Scientist: The surface this minibinder covers is mostly helical, a strip of nonpolar side chains mixed with glutamates and interrupted by a short loop. It belongs to the exodeoxyribonuclease VII small subunit from Synechococcales.

The target: MADSKPKRKAKAAGGNASPEPQWLQEVELLSYRDAQTALELTLAHLQSSELEVEEMAGLYRRAEAYANRCERVLETVEQEVIEWSA

The 91-residue starting binder: MAAARRRRRRSPAERRRELEELGRELREAARRGERPGSRIREALGELLREVEEDPEEFDPEQREMLRELIRGYARLEMKMRVKSRAERVLQ

Computed backbone of the complex, before any changes:
Amino acid sequence: MADSKPKRKAKAAGGNASPEPQWLQEVELLSYRDAQTALELTLAHLQSSELEVEEMAGLYRRAEAYANRCERVLETVEQEVIEWSA
Amino acid sequence: MAAARRRRRRSPAERRRELEELGRELREAARRGERPGSRIREALGELLREVEEDPEEFDPEQREMLRELIRGYARLEMKMRVKSRAERVLQ
């Protein structure tokens, strides 16, 4: 028994499911620029008058996650600059 | 004693009045270029929870008011928060 790392795909490569479930996982991996772009797009989406309030609640949480990600990346960059200066 | 209490849901009239008040506060913050206060954030969070649990408790007008509140708050708070931080860090 030498299997210590089973590999499994978290998502199918050929057919993406709904973007919504993957957003939560992918937010943690976003660069600052990508998170900022996703935030702007989500805020623009919230402007649509076609949405039900329940859908807007979900988009609001996504926007909040993107904003938090932007801030976390900026905090990391700020800390790395401090380490380089020391 | 700082025990937090859960309140019962607002009546439709109370909810409408609160939505109007929050909208005004948000517009004033936007005019001054200030971030909205934590009161708006907390109230919005409760309203979002309420609408997700009982969507039919919100009449069409209150749903529209809540949509406008979500749009204005998210744009003002999240845009300003990130932009201000980025300008200070990436300078």

Colleague: Every structure and binding verdict here is computed, not measured. Binder helix 4 supplies most of the interface, with helix 3 alongside it.

Scientist: Each step makes substitutions in the running best binder, initially that starting design. Does M78L+V82L raise binding?

Colleague: It doesn't; predicted binding is about flat. On helix 4, leucine 78 keeps methionine's contacts with target A63 and E64 but loses L39, Y60 and A67. Position 82 trades target Y32 for E71. The lost contacts carry no evident cost, and the starting design stays.

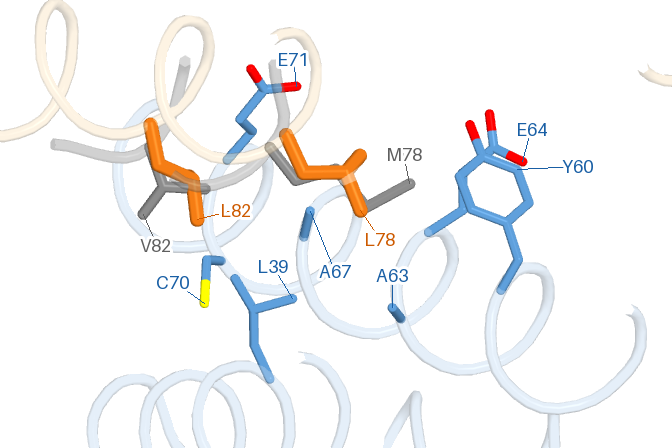
M78L+V82L near target Y60, A63, E64 and C70, with old side chains gray, new ones orange and target residues blue. Here and below, any dashes link polar atoms that lie close in one sampled model; only those that persist from model to model count as bonds in the text.

Scientist: I only have budget for variants that improve binding. Does I70L+R71F qualify?

Colleague: It qualifies; predicted binding goes up, and both substitutions carry forward. On helix 4, position 70 still rests against target M56 and Y60. Phenylalanine 71 gives up arginine's hydrogen bonds to the target backbone at L46 and S48 but reaches L43, while binder R67 now bonds to the backbone of target L46 and Q47. A ring plausibly suits this leucine-lined patch, though neither substitution is tested alone.

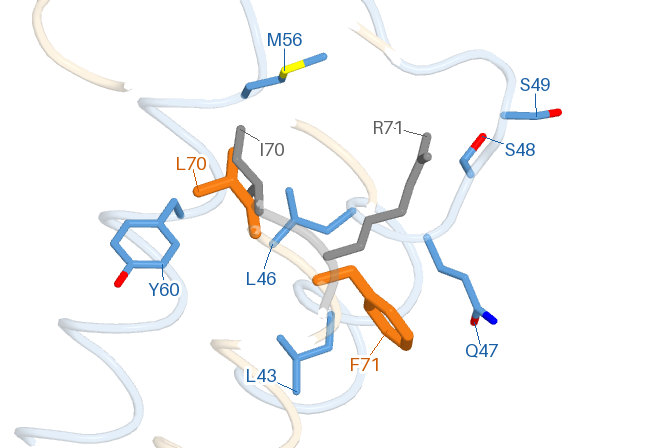
I70L+R71F beside target L43, L46, Q47, M56 and Y60.

Scientist: Is complex formation favored or disfavored by R81L+A86W?

Colleague: Strongly disfavored, in the prediction. Binder R81 had a salt bridge to target E71, and A86 lay against target L74. The variant cannot be placed reliably, so lost charge pairing and tryptophan crowding are only possible explanations.

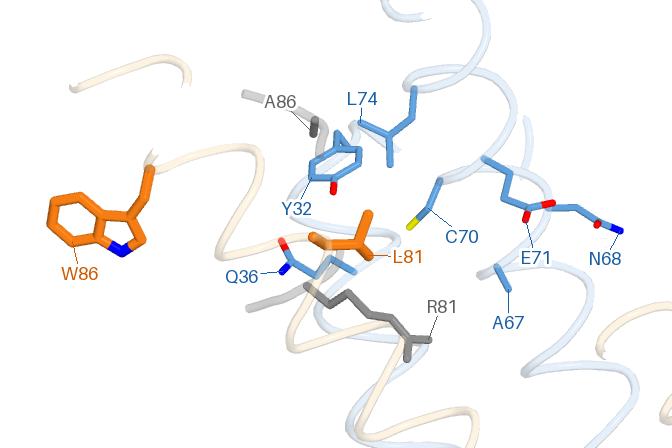
R81L+A86W near target N68, E71 and L74.

Scientist: Tighter or looser binding after L48Q+F71L?

Colleague: Much looser, as modelled. Binder L48, on helix 3, touched target A57, and F71 covered target L43, L46 and Q47. No dependable arrangement emerges for the variant, but adding polarity and removing the ring could both weaken nonpolar packing.

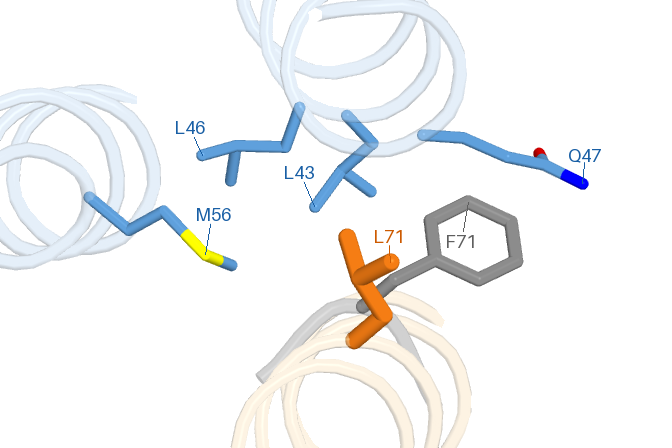
F71L with target L43, L46, Q47 and M56.

Scientist: Rank R67K against the running best: which binds more strongly?

Colleague: The running best, by prediction. On helix 4, lysine still touches target L51 and M56 but loses arginine's hydrogen bonds to the backbone of target L46 and Q47. The charge is unchanged, which suggests that arginine's reach and multiple hydrogen-bond donors matter.

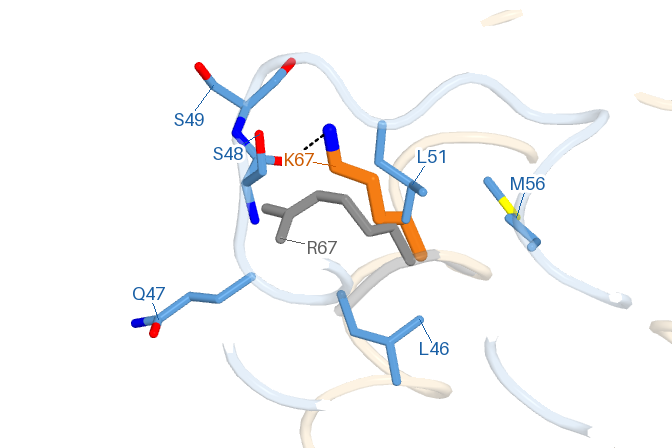
R67K beside target L46, Q47, L51 and M56.

Scientist: Say whether R75L raises binding.

Colleague: It doesn't; computed binding is essentially level, so R75 stays. Either side chain on helix 4 only grazes target L43. Elsewhere, binder R41 gains a salt bridge to target E64, without a net benefit.

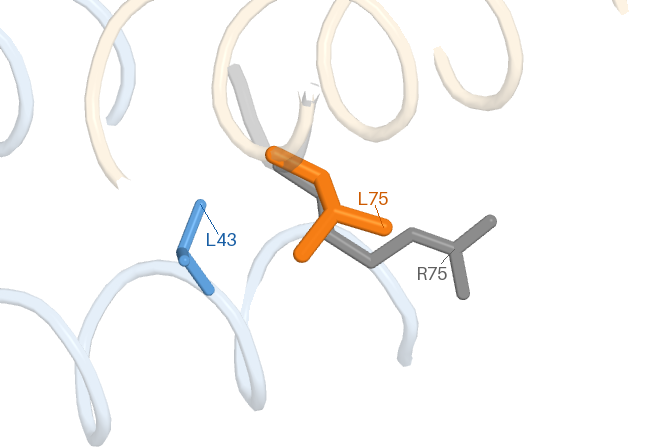
R75L next to target L43.

Scientist: Does E52W+R67N earn a place in my budget?

Colleague: No; predicted binding drops sharply. On helix 3, tryptophan touches target V53 instead of A57, and the salt bridge to target R61 disappears. The shorter asparagine 67 bonds to the target backbone at S48 rather than L46 and Q47. Either change could be responsible.

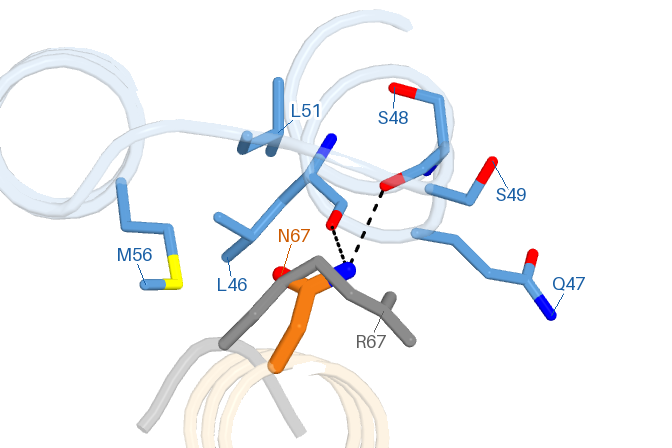
R67N near target L46, Q47, S48 and M56.

Scientist: Does F71L+R85I favor or disfavor the complex?

Colleague: It heavily disfavors the modelled complex. Leucine 71 picks up target M56 but loses L43. Farther along helix 4, isoleucine 85 keeps target L74 but cannot make arginine's salt bridge to target E78. Both losses may contribute.

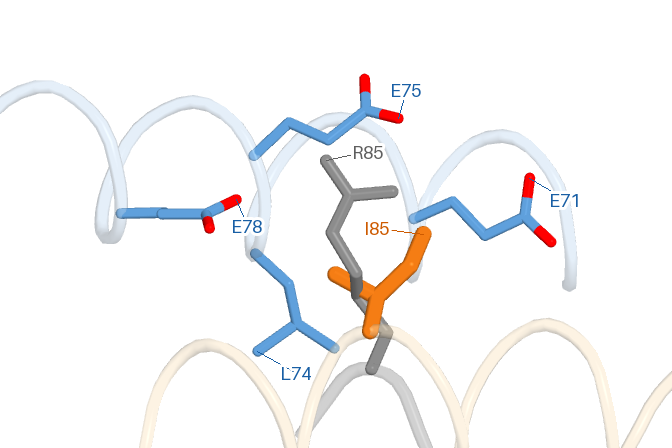
R85I among target E71, L74, E75 and E78.

Scientist: Tighter or looser with R63Q+F71I?

Colleague: Looser, the prediction says. On helix 4, position 63 touches target V53 either way. Isoleucine 71 keeps target L46 and Q47 but, like leucine, misses L43. That hints at the value of the ring's reach, without isolating it.

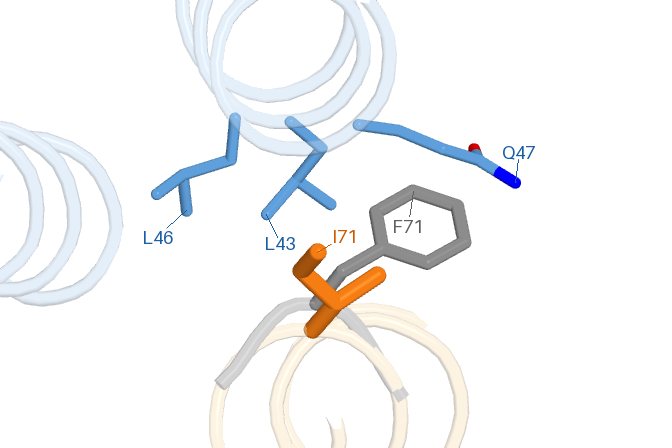
F71I against target L43, L46 and Q47.

Scientist: Which binds more strongly, R63N+R67K or the running best?

Colleague: The running best is expected to. Asparagine 63 retains target V53. Lysine 67 bonds to the target backbone at L51 instead of L46 and Q47, so it loses the same bonds as R67K alone.

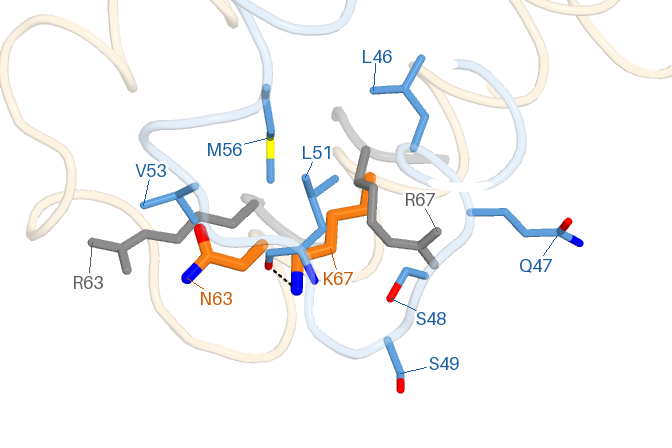
R63N+R67K near target L46, Q47, L51 and V53.

Scientist: Does R67L raise binding?

Colleague: No; it greatly lowers predicted binding. There is no trustworthy bound structure to inspect, but leucine's side chain cannot donate the hydrogen bonds arginine made to target L46 and Q47, a likely reason.

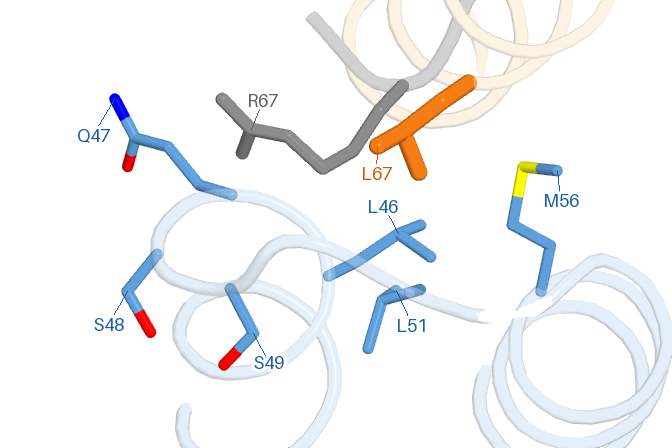
R67L with target L46, Q47, S48 and L51.

Scientist: Would R41K+R75T qualify for my budget?

Colleague: It would; computed binding rises, making this the running best. On helix 3, arginine 41 had no stable contact, and lysine just brushes target E64. Threonine 75 skims target L43, as arginine did. These marginal contacts don't explain the gain.

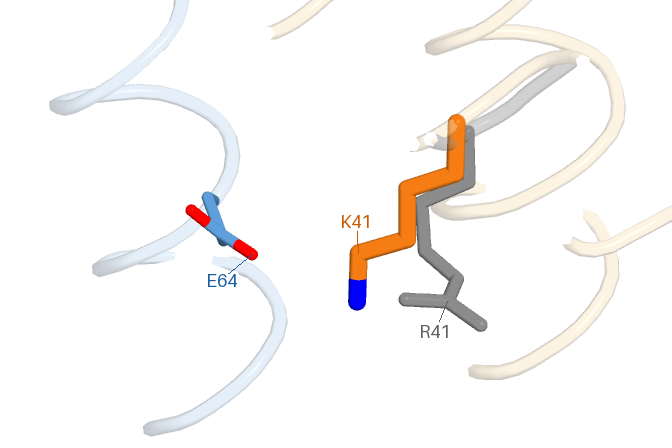
R41K beside target E64.

Scientist: Is the complex favored or disfavored by L70Y+M78L?

Colleague: Strongly disfavored, as predicted. Tyrosine 70 keeps target M56 and Y60, while position 78 loses target Y60. Since M78L was tolerated in an earlier pair, the bulkier, more polar tyrosine is a suspect, but the backgrounds differ.

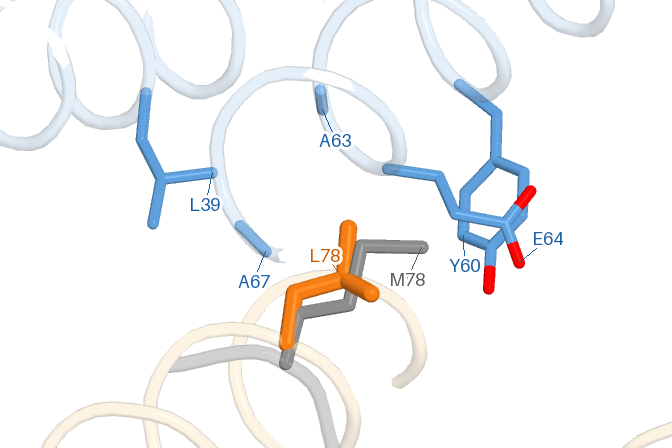
M78L near target Y60, A63, E64 and A67.

Scientist: Is binding tighter or looser after V51A?

Colleague: Tighter in the model, and it carries forward. Alanine on helix 3 touches target V53, as valine did. Binder P55, F58 and L70 gain contacts with target E54, V53 and L46 respectively, although binder R67 loses its bond to target Q47. The smaller side chain may let its neighbors settle closer.

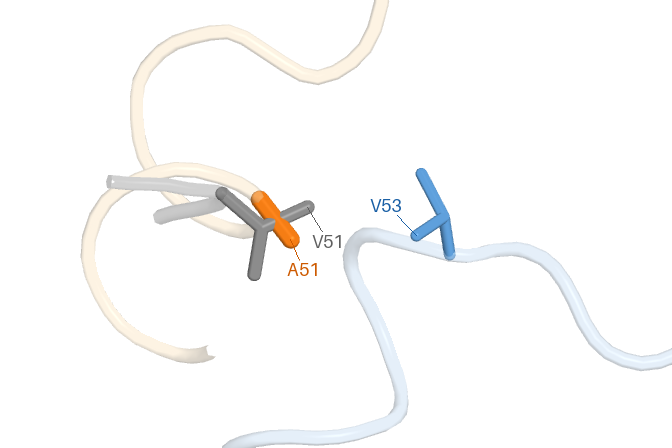
V51A next to target V53.

Scientist: How does R85A rank against the running best?

Colleague: The running best has stronger predicted binding. Alanine keeps target L74 but loses E75 and the salt bridge to E78. This acidic patch seems to prefer a long, positive side chain.

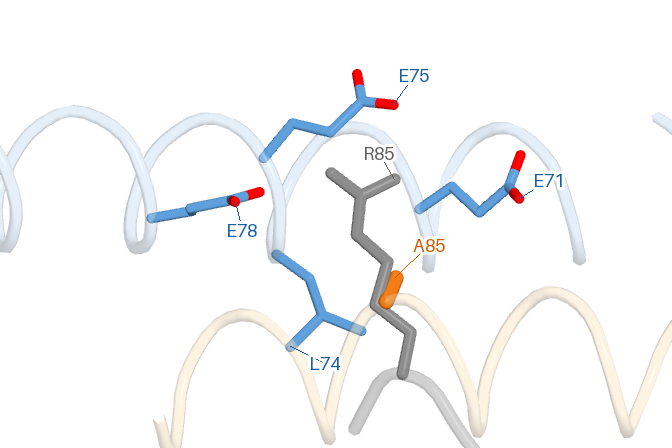
R85A beside target L74, E75 and E78.

Scientist: Say whether L48V+Y73W raises binding.

Colleague: It doesn't; modelled binding falls steeply. The shorter valine 48 keeps target A57 and Y60 but loses M56. On helix 4, tryptophan 73 keeps target Y60 and adds E64. Binder P55, F58 and L66 also lose contacts, so the pair may disturb how the binder sits.

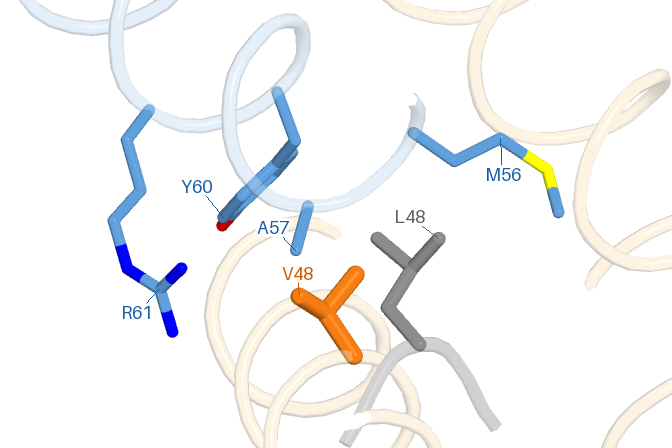
L48V with target M56, A57, Y60 and R61.

Scientist: Does A51S+R81P merit my budget?

Colleague: No; predicted binding hardly moves, so neither is kept. Serine 51 still touches target V53. Proline 81 loses the salt bridge to target E71 and would usually strain a helix, so the contacts don't readily explain this tolerance.

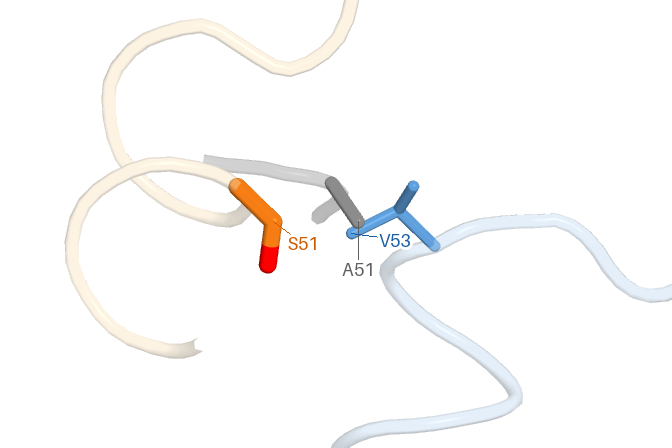
A51S beside target V53.

Scientist: Which design comes out best overall?

Colleague: The one carrying R41K+V51A+I70L+R71F+R75T. It is predicted to bind far better than the start, with a confidently modelled interface.

Its sequence: MAAARRRRRRSPAERRRELEELGRELREAARRGERPGSRIKEALGELLREAEEDPEEFDPEQREMLRELLFGYATLEMKMRVKSRAERVLQ

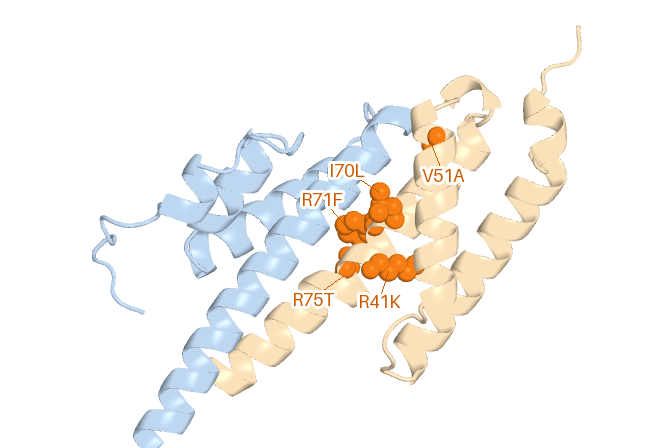
The whole final complex, with the target pale blue, the binder pale orange and side chains that differ from the start as orange spheres.

Scientist: What does this target want from a binder?

Colleague: The predictions favor a nonpolar center: binder F71 against target L43 and L46, and binder L48, L70 and M78 around target Y60. They favor alanine over valine at binder position 51, arginine at 67 for backbone hydrogen bonding, and arginine at 85 for the target's glutamates. Binder K41, E52, K79 and R81 add modelled salt bridges, though their individual value is unresolved.

The clearest things to avoid are replacing binder R67, even with lysine, and trimming R85 to alanine. On evidence from paired substitutions only, the predictions also discourage aliphatic replacements for binder F71, a shorter or polar residue at 48, and larger aromatics at 52, 70, 73 or 86.